The binder covers a surface of a Roadblock/LC7 domain-containing protein from Pseudomonadota that comprises an exposed strand edge, a loop rich in aromatic residues and the largely nonpolar faces of the flanking helices. It is an 86-residue minibinder whose first strand pairs with that edge while its helices and loops pack alongside.

Target sequence: MLDDALQRAMTSVPDCLAAGFVDLNSGMILSIKTVDSHPSEVFDFLAAATADLFQGPNVVAIEKIFKKSRGLMDEDNYHYFQEIIVNSENLIHVFIRTKDQNEIVCFVCRKGANLGMVLTKARIALPTIERAFHA

Starting binder sequence: GLVITYDLQDFEDPDVVLYLVIDADKAPPFDEDAFERALAESPSDPGTLSELVRAFAIAFGAGNGYVAVAPDSDDAQEAIRRFERQ

Here is the predicted structure of the unmutated complex.
């Protein structure tokens, strides 16, 4: 189940406080898990993810130029930006786009988290979450 | 501040990964036309790491200290630490 897979992924990522699974096209939260009942920062990041991080003007412009320069303008299913990391004052947000390009997985970790290990564990968890979503 | 790292993955060779690290509060705006021109006028293959580094430097106003193009995650993490100390 998607919810159980997301829960297990959250547990495996170091210093992780929340995990989310979001449909990029609608901005709909398909699953969200937190280690406690204070999810306000998680909701705030999801609005940012759908509006600015993966579909913001710089990202769109860079990806358009890359596709054009390589003659791939008509292949709309692939995006060059697959992972985005946001380091804020108190938190690290890791956003990873799914293979079908239409969803993101997000992990919210404490600022002191080892970023390399967070990325490693998040990337390992992604296929399991994807399989649970598509099953 | 706010430091954003974009993991740019080459679809033709997914083992080639480029990290664009941006101090979101201080980085100058991206100049789309300058970036496109830099890639179009490349003396070598525009997909190479060195050409991408050059094109991003031009598009963000090279040498500003608030944008870094890193070839691996270790260099990206060092850039993040540097921007957070500023």

Structures and outcomes alike come from computer prediction, with nothing measured in an assay. Each round applies one or more swaps to the incumbent, the best design so far, and is judged against it. Residues belong to the binder unless marked as the target's.

## Round 1: D7R

D7, in strand 1, pairs with the backbone of target E83 and lies against its like-charged side chain. The swap to arginine is computed to be favorable and is carried forward. R7 keeps the pairing, extends it to target Q82 and forms a salt bridge with target E83. Replacing repulsion with attraction probably outweighs the cost of approaching the positive target R123.

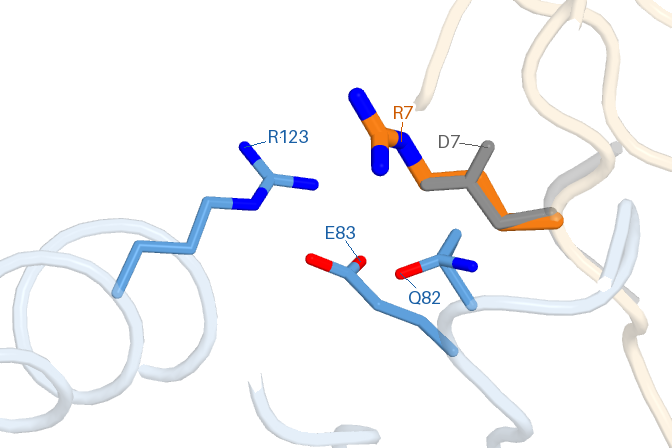
D7R beside target Q82, E83 and R123, with the old side chain gray, the new one orange and target residues blue. Each close-up shows one of several predicted models, with close polar atoms joined by dashes; some don't hold up in repeat predictions, and the text doesn't count them.

## Round 2: F35V

F35, in helix 1, rests on target I65 and F66. With valine here, the design is expected to be a much weaker binder. V35 only grazes target I65, and new contacts at F30, E32 and F60 do not compensate. Valine is probably too short to cover this nonpolar patch, and its branching suits a helix poorly.

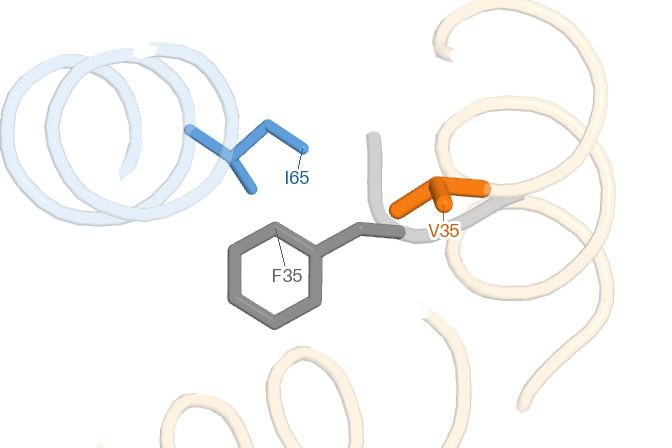
F35V near target I65, with the old binder laid onto the new pose.

## Round 3: T5D, R7Q, E36M

In strand 1, T5 pairs with target I85 and R7 forms its salt bridge with target E83. E36, in helix 1, touches target I65 and pairs by charge with target K68. Together, the swaps are computed to be strongly unfavorable. No reliable bound arrangement emerges. Losing the salt bridges or placing a charge beside target I85 could be responsible, but the effects cannot be separated.

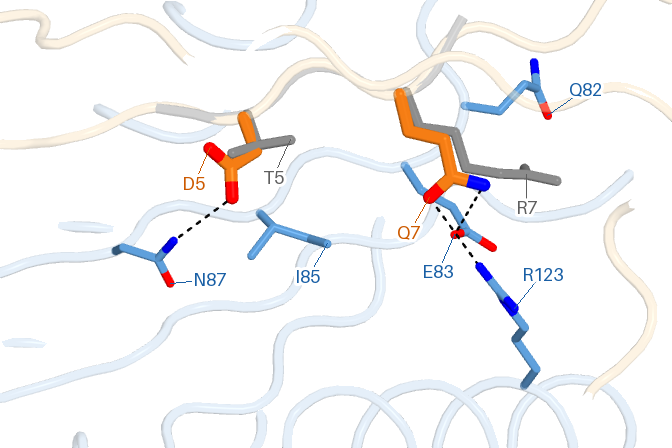
R7Q and T5D with target Q82, E83, I85, N87 and R123.

## Round 4: F30H

F30 extends from a loop onto target I62. The histidine variant is expected to be a far weaker binder. Its position on the target is uncertain, so no new contacts can be assigned. A smaller, more polar ring is plausibly a poor partner for an isoleucine surface.

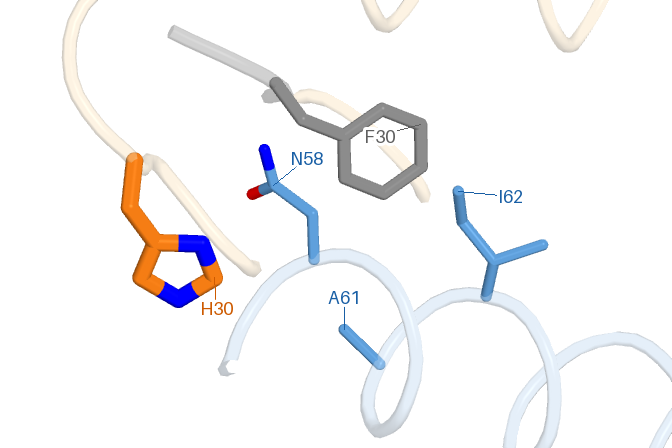
F30H laid onto the earlier design's pose, near target N58, A61 and I62.

## Round 5: Q9F

The backbone of Q9, at the end of strand 1, hydrogen-bonds to target Y78 and to the backbone of target Y80. Phenylalanine is computed to be highly unfavorable. F9 leans on target Q82 and makes neither bond, suggesting that the bulky ring shifts the strand end away from its partners.

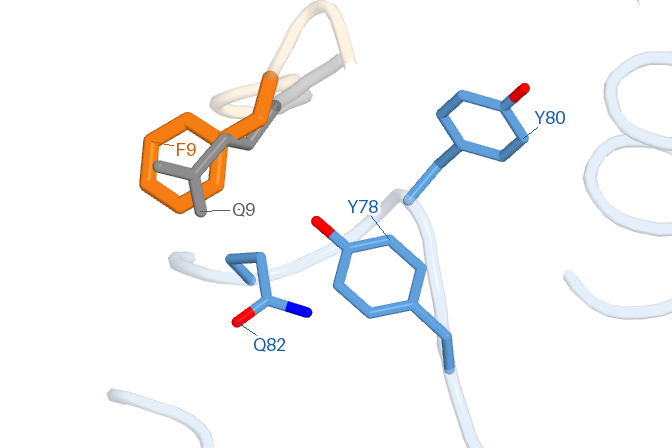
Q9F with target Y78, Y80 and Q82.

## Round 6: F35L

F35, still lying on target I65 and F66, now becomes leucine. The variant is expected to be a stronger binder and becomes the incumbent. L35 contacts target I62 and I65, while L52 gains target Y80 and F56 gains target F81. Leucine seems to offer the reach that valine lacks while letting helix 2 settle closer than phenylalanine allows.

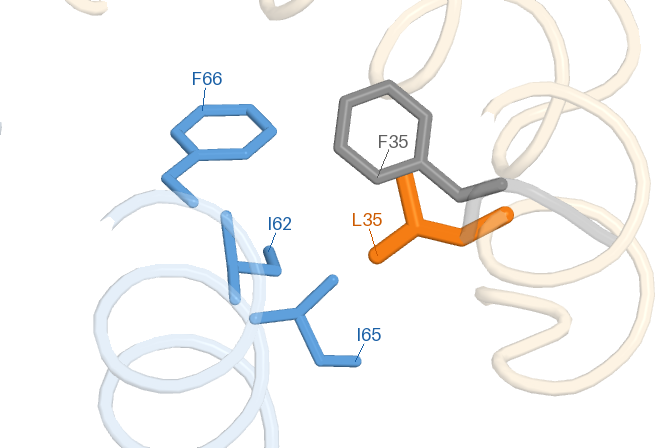
F35L with target I62, I65 and F66.

## Round 7: G47P

The loop residue G47 hydrogen-bonds through its backbone to target R70. Proline is computed to be unfavorable, and the incumbent stands. P47 keeps the bond and touches target S69, and P46 meets target R70. However, E12 loses its salt bridge with target R70 and Q77 leaves target L115, losses that may outweigh the added packing.

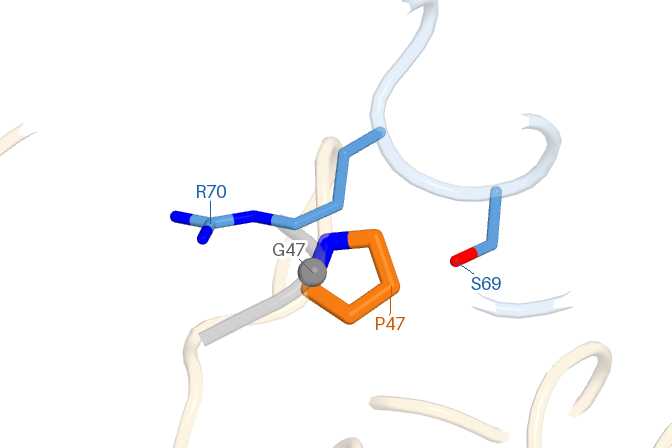
G47P beside target S69 and R70.

## Round 8: Q9R

Arginine replaces Q9, whose backbone bonds to target Y78 and Y80. A much weaker binder is expected. R9 stays paired with target Y80 and touches target Q82, but the bond to target Y78 disappears, and L52 and F56 shed contacts. Phenylalanine loses the same bond, so glutamine may best support the local backbone geometry.

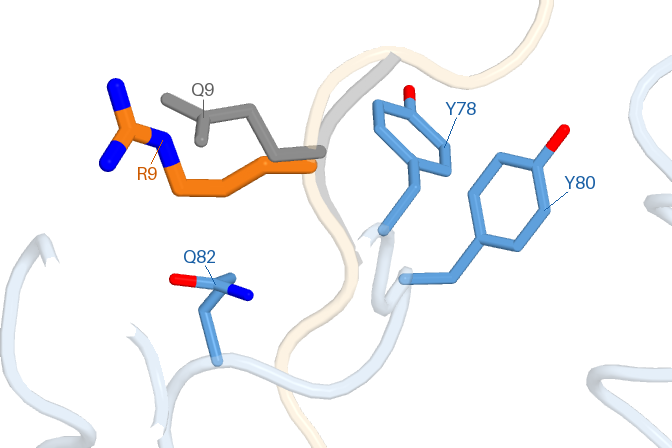
Q9R with target Y78, Y80 and Q82.

## Round 9: F11H, E32D, L52I

F11, in a loop, lies on target L72 and Y78, and E32, in helix 1, brushes target A61 and I65. L52, in helix 2, contacts target F66, R70 and Y80. The combination is computed to be unfavorable. H11 and D32 keep their predecessors' partners, but I52 retains only target F66, and F56 loses target F81. Poorer packing of helix 2 is a plausible cause, although no swap is tested alone.

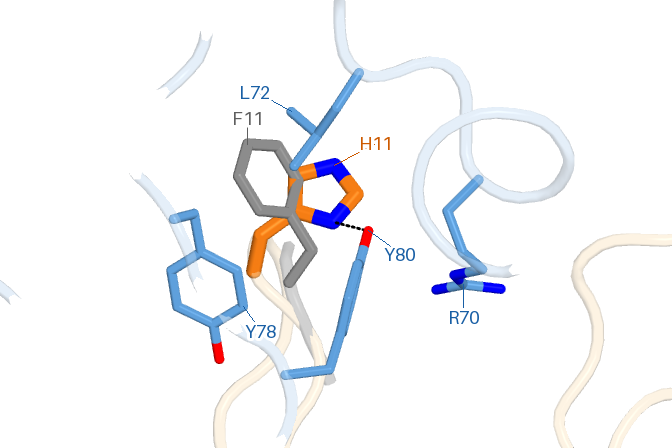
F11H with target R70, L72, Y78 and Y80.

## Round 10: L2S, Y6K, Q9W

Along strand 1, L2 touches target V86 and S88, Y6 sits against target F81 and I84, and Q9 bonds to target Y78 and Y80. This variant is expected to be a far weaker binder. It has no dependable modelled complex. Serine removes nonpolar surface, lysine brings charge to a hydrophobic patch and tryptophan adds bulk at a sensitive position, so any of them may contribute.

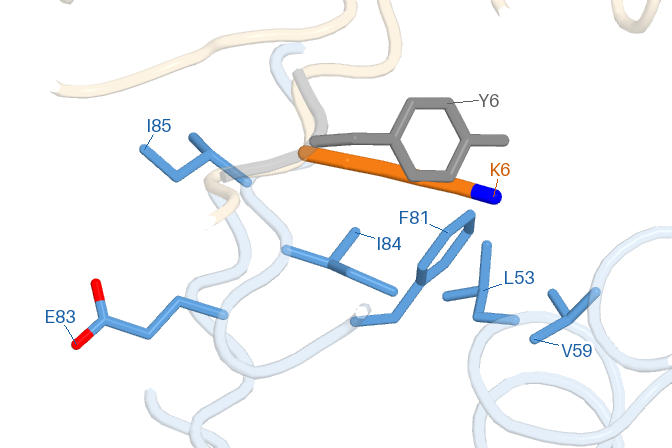
Y6K among target L53, V59, F81, E83, I84 and I85.

## Round 11: Y6F, F30Y, L52M

Y6 contacts target F81 and I84, F30 contacts target N58 and I62, and L52 contacts target F66, R70 and Y80. These chemically conservative swaps are computed to be strongly unfavorable as a set. The binder can no longer be placed with confidence. The packing may be sensitive to small changes in shape or hydroxyl groups, but which swap matters is unresolved.

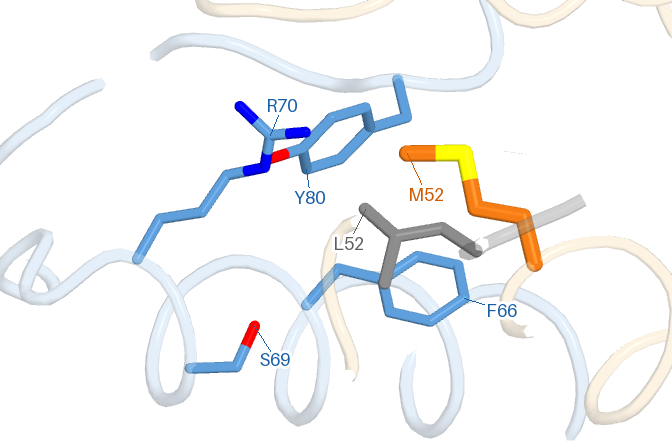
L52M with target F66, S69, R70 and Y80.

## Round 12: I4V

I4, in strand 1, makes only glancing contact with target I84, I85 and V86. Shortening it to valine is expected to give a much weaker binder. No trustworthy pose results, and the light original contacts do not explain so large an effect. I4 may instead support the binder's own fold.

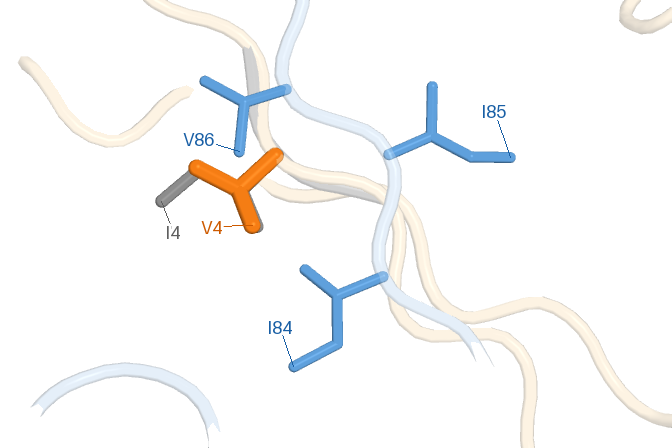
I4V opposite target I84, I85 and V86.

## Round 13: L8F

L8, in strand 1, nestles against target Y80 and F81. Phenylalanine here is computed to be very unfavorable. The prediction leaves the binding geometry unsettled. Both side chains are hydrophobic, so the likely problem is fitting a larger, rigid ring among the target's aromatics.

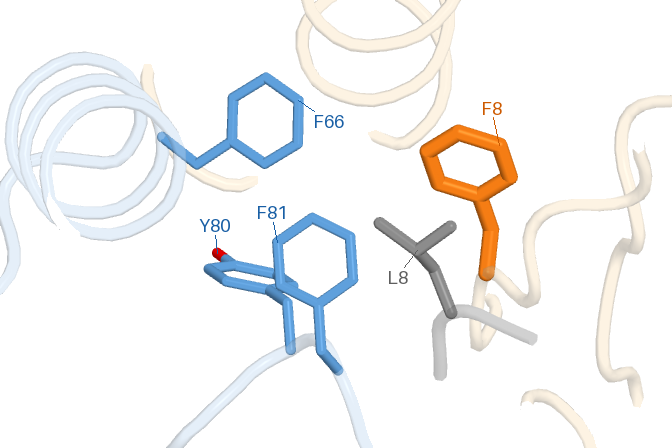
L8F laid onto the earlier design's pose, near target F66, Y80 and F81.

## Round 14: I4N

I4, lightly touching target I84, I85 and V86, now becomes asparagine. The design is expected to be a far weaker binder. As with valine, no reliable complex is obtained. Both results fit the idea that the full nonpolar bulk of isoleucine holds strand 1 in position for pairing.

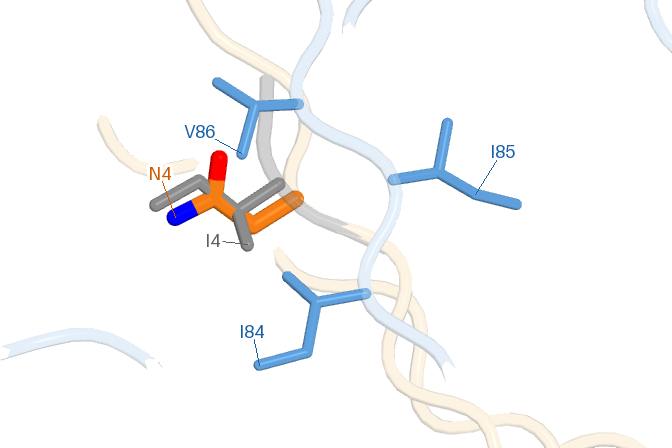
I4N opposite target I84, I85 and V86.

## Round 15: F11P, G47P, S73L

F11 rests on target L72 and Y78, the backbone of G47 bonds to target R70, and S73, in helix 3, has no consistent target partner. The three swaps are computed to be favorable together, and all enter the incumbent.

P11 lies against target Y78 and Y80, and L73 reaches target L115 and L119. As in round 7, P47 keeps its bond and touches target S69, P46 meets target R70, and E12 loses its salt bridge. Since G47P alone is unfavorable, the gain probably involves the added hydrophobic coverage at L73, the proline packing at P11, or both.

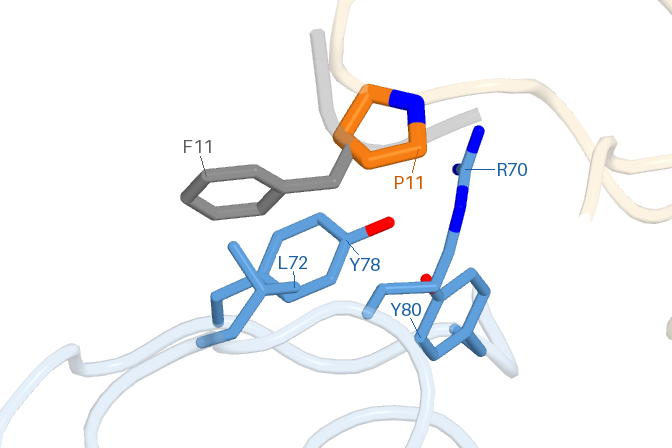
F11P with target R70, L72, Y78 and Y80.

## Round 16: L39F, F56N, E84R

L39, in helix 1, skims target I65, F66 and S69, and F56, in helix 2, covers target I62, F66 and F81. E84, in helix 3, forms a salt bridge with target K111. The resulting design is expected to be a weaker binder. F39 settles on target I65 and S69, N56 loses target F81, and R84 trades the salt bridge for a bond to the backbone of target S88. L2, E32 and L52 also lose contacts. The combined losses probably exceed what the new contacts supply.

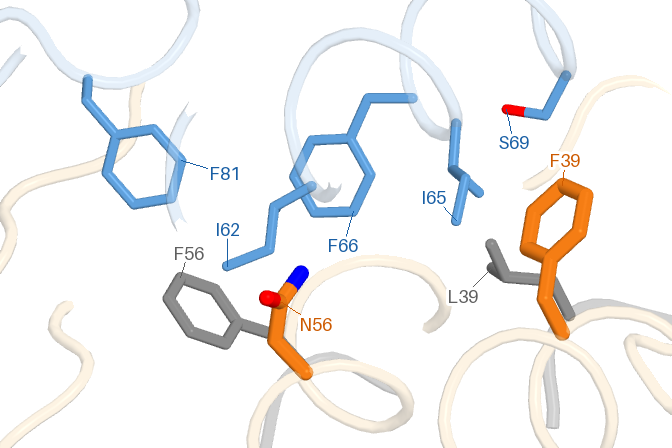
F56N and L39F with target I62, I65, F66, S69 and F81.

## Round 17: T5L

T5 pairs with the backbone of target I85 and also lies against that residue. Leucine is computed to be roughly neutral, so the incumbent keeps threonine. L5 preserves both interactions, while V3 adds a hydrogen bond to target N87 and L8 touches target Y80. The shared backbone pairing may matter more than the difference between these two side chains.

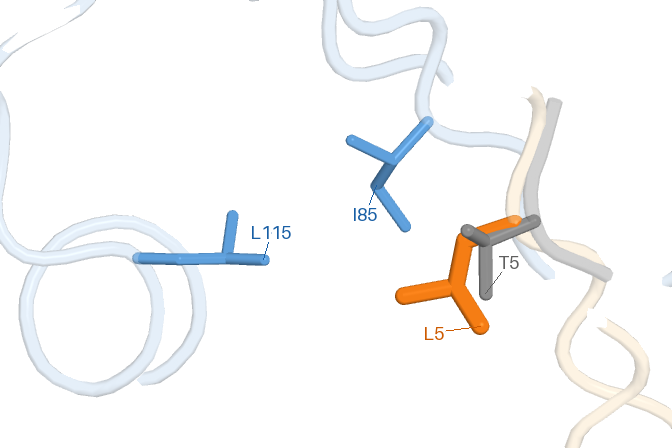
T5L near target I85 and L115.

## The resulting design

The best design overall carries D7R, F11P, F35L, G47P and S73L, and it is expected to be a much stronger binder than the starting design.

Final binder sequence: GLVITYRLQDPEDPDVVLYLVIDADKAPPFDEDALERALAESPSDPPTLSELVRAFAIAFGAGNGYVAVAPDLDDAQEAIRRFERQ

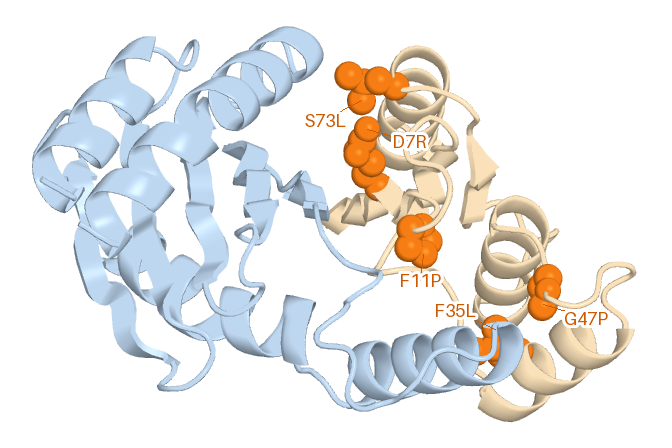
The whole final complex, with the target pale blue, the binder pale orange and side chains that differ from the start as orange spheres.

The predictions favor a binder strand paired through positions 3, 5 and 7 with target N87, I85 and E83. Arginine suits position 7, opposite the acidic target E83, and position 5 accepts threonine or leucine. Single swaps support keeping isoleucine at 4, leucine at 8 and glutamine at 9.

Over the nonpolar patch formed by target I62, I65, F66 and F81, the predictions favor closely fitted hydrophobic side chains: phenylalanine at 30 and leucine at 35. Support for L2, Y6, L52, F56 and E84 comes only from combined swaps, as does support for proline at 11 against the target's tyrosines and leucine at 73 against target L115 and L119. Proline at 47 is favored only alongside those last two.

The predictions argue against an acidic residue facing target E83, small side chains at 4 or 35, bulkier ones at 8 or 9, and polar groups where the binder covers the target's hydrophobic surface.